The target is a DUF4232 domain-containing protein from Embleya.

Target sequence: MTTPNASARPVGCPESGLRITAEEPDAAMGLRATSLTMVNCGDTTRTVTGYPGIRVLDAEQAALDVEIEPGAASILTMENFQAEPRPVTLRPGERAISAVAWRNTVTDGAGAARNGRYLDVAPLPGQSRQQIAIPGGIDLGNTRRLGMGPWHTAG

Starting nanobody, numbered sequentially along the chain: QVQLQESGGGLVQAGGSLRLSCAASGTIFNILLLGWYRQAPGKERELVAGIFVNNIANYADSVKSRFTISRDNAKNTVYLQMNSLKPEDTAVYYCAATTITYRMDHYWGQGTQVTVSS

This is the structural model for those sequences.
């Protein structure tokens, strides 16, 4: 019984070394938002520049047809969403943060309202996604749009 | 942290007008939404009006044609012009702010009394 141990990664750390979590969403007048935290749980320094790769999944874990908008300009006007991406370098234990926002708007003629249950998030598009259950769900209305900010250092 | 200071409350006869002001201070650059809530005796606090940083305003149905919310971004101040006041508008009016950085945070003023006599 041999267990190779080339690194001391904690249980639940993805092979990439970057674990993503989300907070419970909050709301203001139909706007919803939650933060995403990406921690370097590995043993090497990683640098990311850009936006998370996101899909929205329903209760059956099937992808919803949702437009994912970098910068979220159609959803809200706030600097932390509209800022240009900058390199974020994470040593082991350090964190990056991003945010997602959506509105629960329902307009006539745009079809049925959609409700997500999970965000399926990668550190960058094209990388392996991590499925995150969102308490209370993702009430997208029928506009089918979710916006995101770029990764920033967490301070 | 955001601090909110209301002013402009008072006693007014039905049909009259008042203008409430709320000045925001502190770490104000992340304010997404400023607004007014009210609470009458024995009732729950309810939204009256809110205005986003891009000047999109929302109103409760009960005040829609009578109240106007506006903001002065240079002064970080929000105003509520209340016209055609009715006795049922009597309440403590609270200024509220919502900030967003990575998450929302919500802040409240101390409240200002509006009393509308019949």

All structures and outcomes here are computed predictions, not experimental measurements.

Binder Y102, in CDR3, rests against target I97 and H152 and shares a backbone hydrogen bond with target S35. Is Y to M at position 102 tolerated without loss of affinity? No, predicted affinity falls sharply, and the starting design remains the reference, the best so far. No reliable pose emerges, so contacts cannot explain the loss.

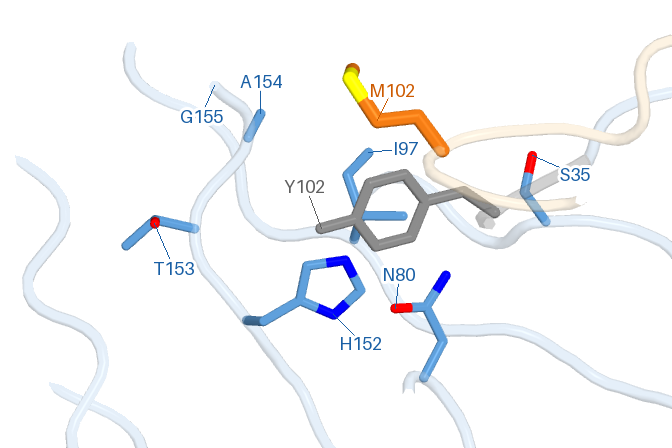
Y to M at position 102, with the old side chain gray, the new one orange, and target residues including S35, I97 and H152 blue. Throughout, dashed lines are the polar contacts of just the one model drawn; the text follows the consensus of the predictions, so the two can differ.

Binder I31 grazes target M78, F52 meets target M29 and L31, and I100 lies against target L76, M78 and F81. What is expected from I to L at position 31, F to G at 52 and I to P at 100? Probably diminished binding. The variant has no convincing placement. Lost hydrophobic packing could be responsible, but no edit is isolated.

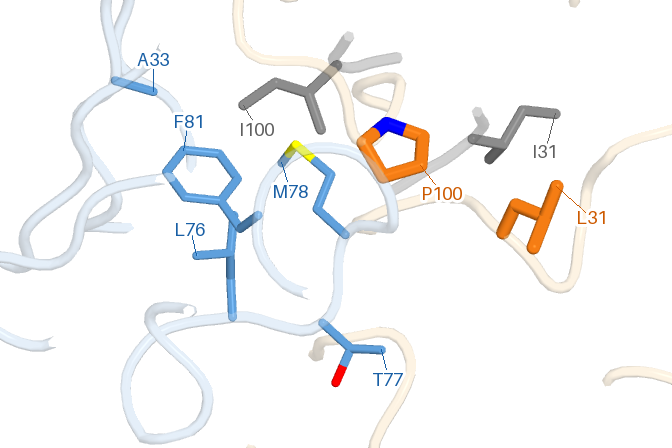
I to P at position 100 and I to L at 31, near target L76, M78 and F81.

Binder G50 just reaches target M29. Would G to S at position 50 outcompete the reference? No, it is predicted to lose badly. No dependable pose appears; perhaps even a small side chain is crowded here.

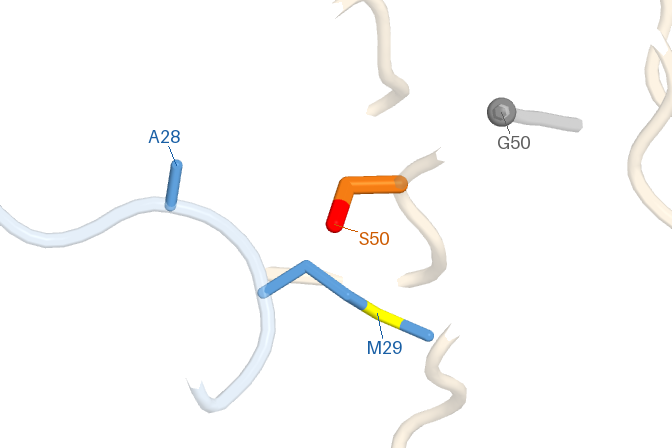
G to S at position 50, beside target A28 and M29.

Binder L33 contacts target A28 and M29, F52 covers target M29 and L31, and M104 spans target D26 to A28, L31 and R32. Are L to F at position 33, F to Y at 52 and M to H at 104 tolerated? No, predicted affinity drops. The binder docks differently: F33 and Y52 meet target P125, Y52 also engages target G50 and Y51, and H104 has no stable partner. Together, the new rings may fit the original site poorly.

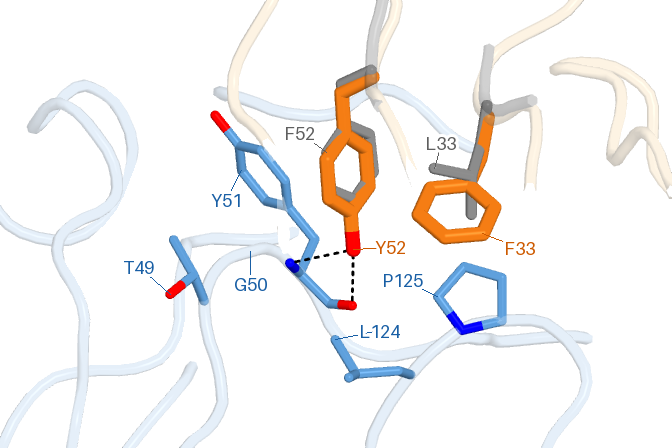
F to Y at position 52 and L to F at 33, near target Y51 and P125, with the old binder overlaid on the new pose.

Binder L32 nestles among target L31, L76 and M78, while Y102 meets target S35, I97 and H152. What is expected from L to W at position 32 with Y to F at 102? Probably much weaker binding. The pose is uncertain. Tryptophan may be too bulky, though the lost hydroxyl could also matter.

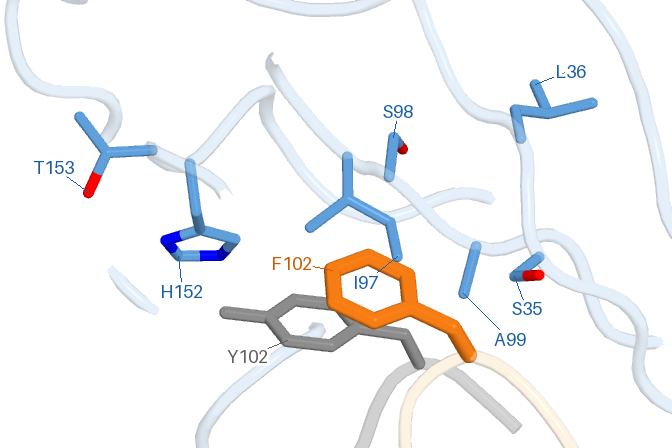
Y to F at position 102, overlaid on the earlier pose near target S35, I97 and H152.

Binder N30 brushes target M78, V53 contacts target T77, and Y102 still meets target I97 and H152. Would N to K at position 30, V to H at 53 and Y to N at 102 beat the reference? No, modelled binding is far weaker. Without a trustworthy pose, the cause stays unresolved.

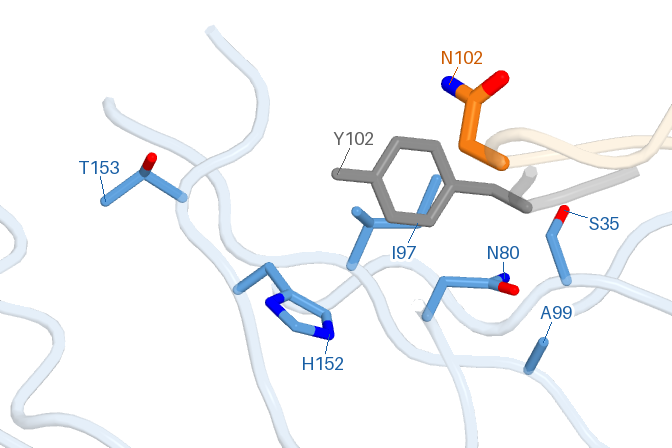
Y to N at position 102, overlaid on the earlier pose near target S35, N80 and I97.

Binder G50 borders target M29, and the T101 backbone hydrogen-bonds to target N80. Are G to I at position 50 and T to F at 101 tolerated? No, predicted affinity plunges. No clear pose forms. Crowding at 50 is again plausible, although F101 may contribute.

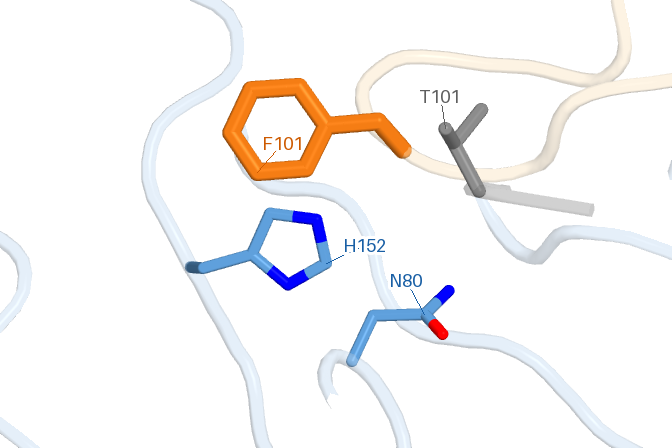
T to F at position 101, with target N80 and H152.

Binder N54, in CDR2, skims target T77. What is the expected outcome of N to D at position 54? Probably improved binding, and this variant becomes the reference. D54 lightly touches target T77 and R103, suggesting attraction between the new carboxylate and the arginine. The gain comes despite lost contacts from binder I100, M104 and H106 to target L76, R32 and D26, respectively, the last a hydrogen bond.

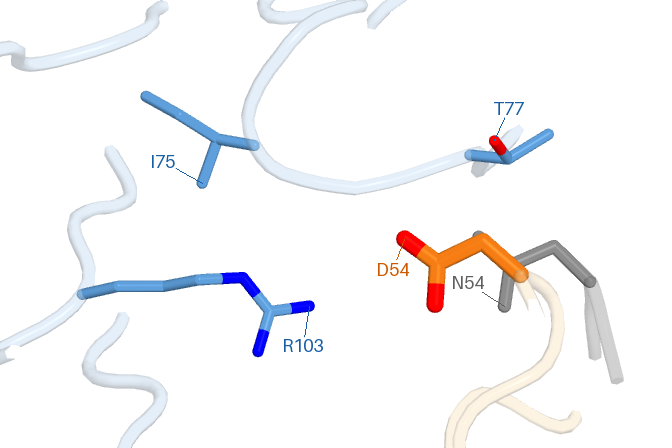
N to D at position 54, with target I75, T77 and R103.

Binder D54 sits near target T77 and R103, and Y102 now leans on target N80 and I97. Would D to M at position 54 with Y to L at 102 outcompete the new reference? No, it is expected to lose heavily. Its placement is unreliable; losing the charge, the ring or both may be the cause.

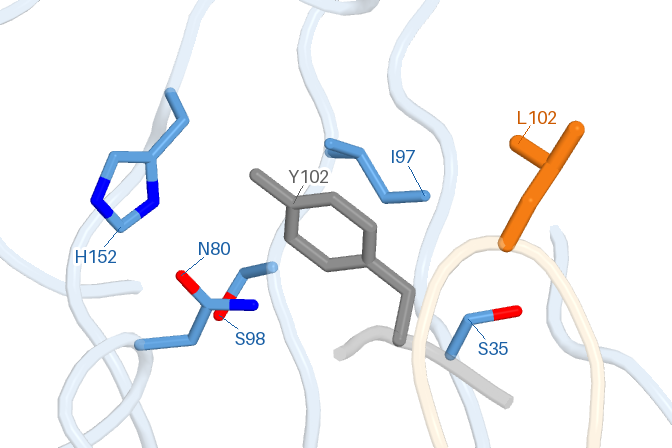
Y to L at position 102, overlaid on the earlier pose near target N80 and I97.

Is Y to G at position 102 tolerated, removing the ring that meets target N80 and I97? No, computed affinity declines. The G102 backbone hydrogen-bonds to target S35, but the ring's packing disappears and binder F52 loses target M29. A backbone bond apparently cannot replace those contacts here.

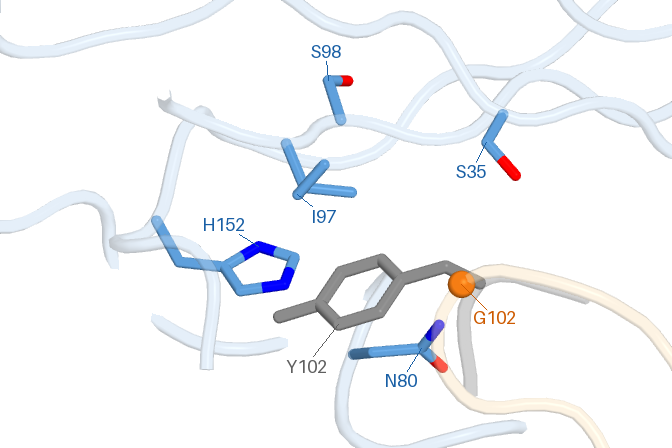
Y to G at position 102, with target S35, N80 and I97.

Binder G50 grazes target M29, as D54 does target T77 and R103. What is expected from G to Q at position 50 with D to M at 54? Probably greatly diminished binding. No credible pose results. Crowding and lost charge attraction are both possible, and this step cannot separate them.

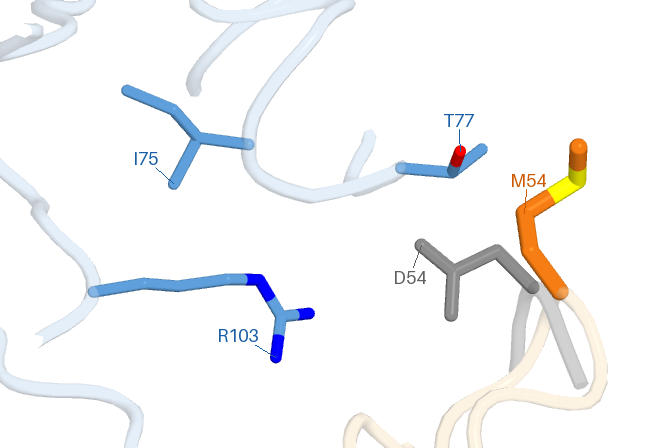
D to M at position 54, overlaid on the earlier pose near target T77 and R103.

Binder F52 covers target M29 and L31. Would F to G at position 52 alone outcompete the reference? No, it is predicted to lose. G52 holds no lasting contact and the pose shifts: binder L33 reaches target L31, binder Y37 reaches target M29, and binder N58 trades packing against M29 for a hydrogen bond to its backbone. The ring likely supplies hydrophobic cover that these adjustments cannot restore.

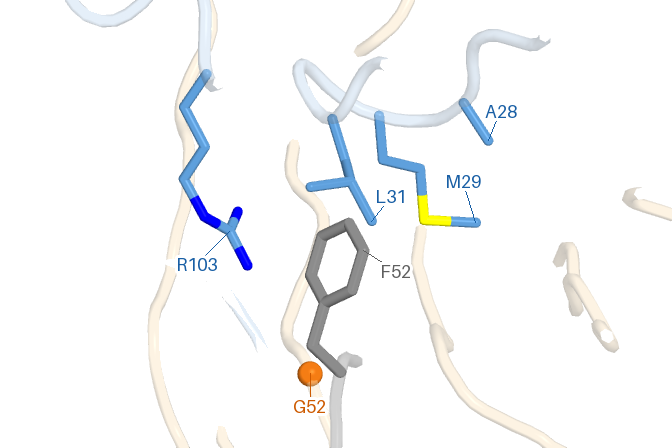
F to G at position 52, with target M29, L31 and R103.

Binder L33 sits against target A28 and M29. Is L to S at position 33 tolerated? No, much of the predicted affinity is lost. The pose is unsettled, but a polar hydroxyl may be unwelcome beside these nonpolar side chains.

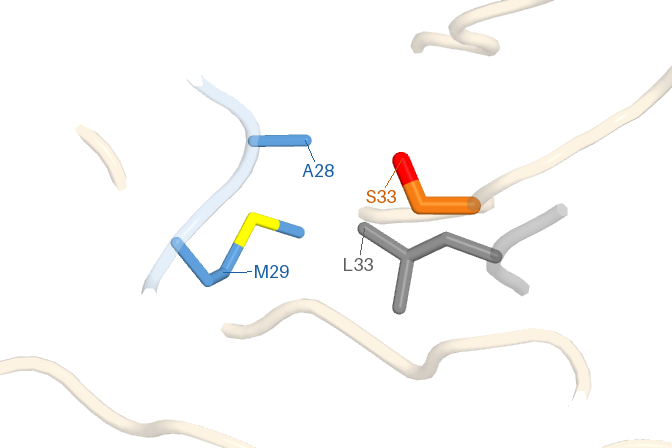
L to S at position 33, beside target A28 and M29.

Binder F52 lies over target M29 and L31, I56 skims target R103, and I100 contacts target M78. What is expected from F to W at position 52, I to L at 56 and I to V at 100? Probably far weaker binding. No firm pose is found. The larger ring may not fit, but the other edits could share the blame.

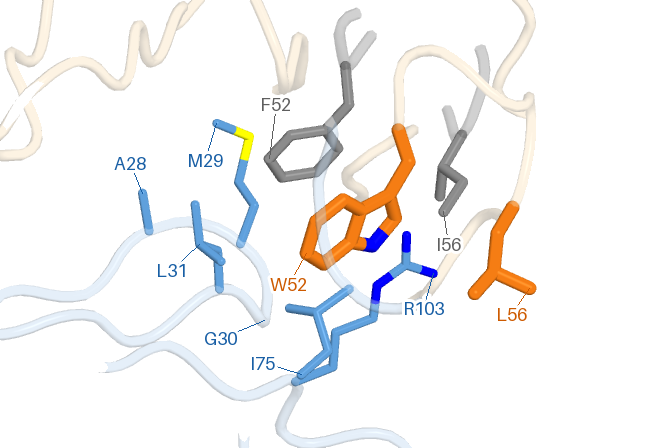
F to W at position 52 and I to L at 56, near target M29, L31 and R103.

Binder L33 meets target A28 and M29, while M104 lies along target D26, A27, A28 and L31, its backbone hydrogen-bonded to D26. Would L to A at position 33 with M to L at 104 outcompete the reference? Yes, it is predicted to, and both edits enter the reference. Binder A33 retains target M29, while L104 keeps the methionine's contacts and adds target A33. Binder Y37 gains target M29, F52 gains target G30, and N58 switches to hydrogen-bonding the M29 backbone. Branched leucine may fit more snugly, and alanine suggests that serine's problem is polarity more than size, but neither edit is tested alone.

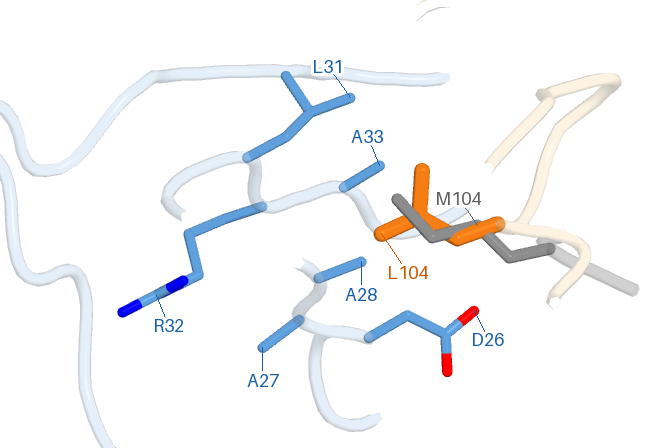
M to L at position 104, with target D26, A27, A28, L31 and A33.

Binder L32 touches target L31 and L76, I100 rests on target L76, M78 and F81, and the T101 backbone hydrogen-bonds to target N80. Are L to N at position 32, I to Y at 100 and T to R at 101 tolerated? Yes, predicted affinity even improves, and all three join the reference. N32 keeps target L76 and hydrogen-bonds to the target T77 backbone. Y100 adds target A33 and A99 and bonds backbone to backbone with target E79, while R101 lies against E79 and pairs likewise with target N80. Binder N30, F52 and A96 gain target E79, T105 and M29, respectively, though Y102 loses target S98, A99 and H152. A fuller hydrophobic patch and more hydrogen bonds along the target loop probably help, but the credit belongs to the combination.

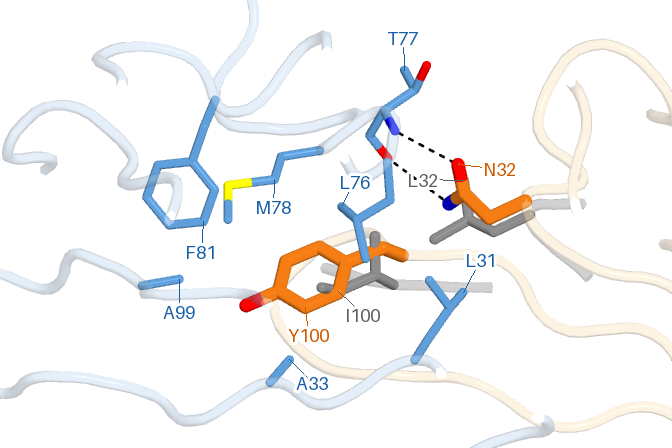
I to Y at position 100 and L to N at 32, with target L76, T77, M78, F81 and A99.

Binder T98 contacts target A28, and Y102 leans on target N80, F81 and I97. What is expected from T to I at position 98 with Y to Q at 102? Probably about unchanged binding, so the reference stays. I98 extends to target M29 and L31, whereas Q102 only brushes target S35 and N80, and nearby contacts rearrange. Added packing at 98 may offset the missing ring, or the ring may matter less in this design.

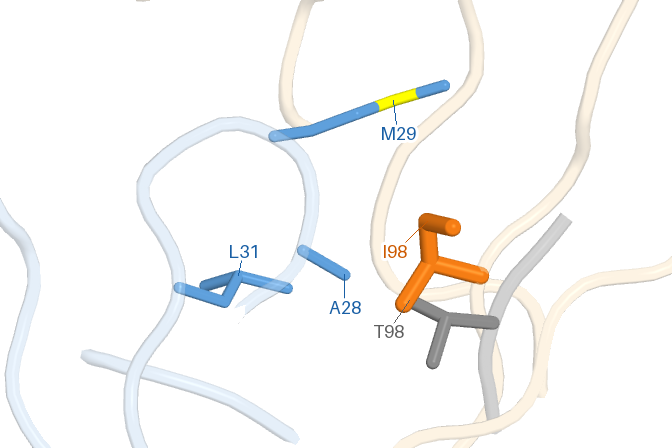
T to I at position 98, with target A28, M29 and L31.

The best design overall carries N32, A33, D54, Y100, R101 and L104. It is predicted to bind far better than the start, with a confidently modelled interface.

Final sequence: QVQLQESGGGLVQAGGSLRLSCAASGTIFNINALGWYRQAPGKERELVAGIFVDNIANYADSVKSRFTISRDNAKNTVYLQMNSLKPEDTAVYYCAATTYRYRLDHYWGQGTQVTVSS

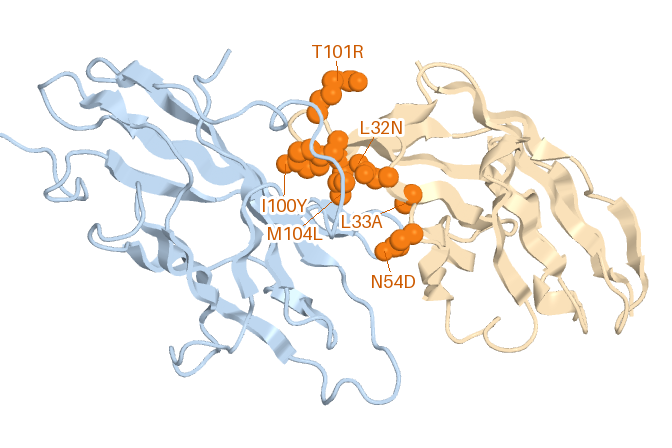
The final complex, with the target pale blue, the binder pale orange and side chains that differ from the start as orange spheres.

The predictions favor a binder that surrounds target M29 with nonpolar surface from A33, Y37, L47 and A96, covers target G30 and L31 with F52, and lays an aliphatic L104 against target D26, A27 and A33. At position 100 they favor a tyrosine over target L76, M78 and F81, together with hydrogen bonds to that loop from binder N30, N32 and the CDR3 backbone. An acid suits position 54, which ends in a salt bridge with target R103. Tyrosine remains the safest choice at 102, where only glutamine paired with I98 breaks even.

They disfavor a side chain at binder position 50, serine at 33 and removal of the ring at 52. Bulkier aromatics at 32, 33 and 52 also look risky, though these appear only alongside other edits.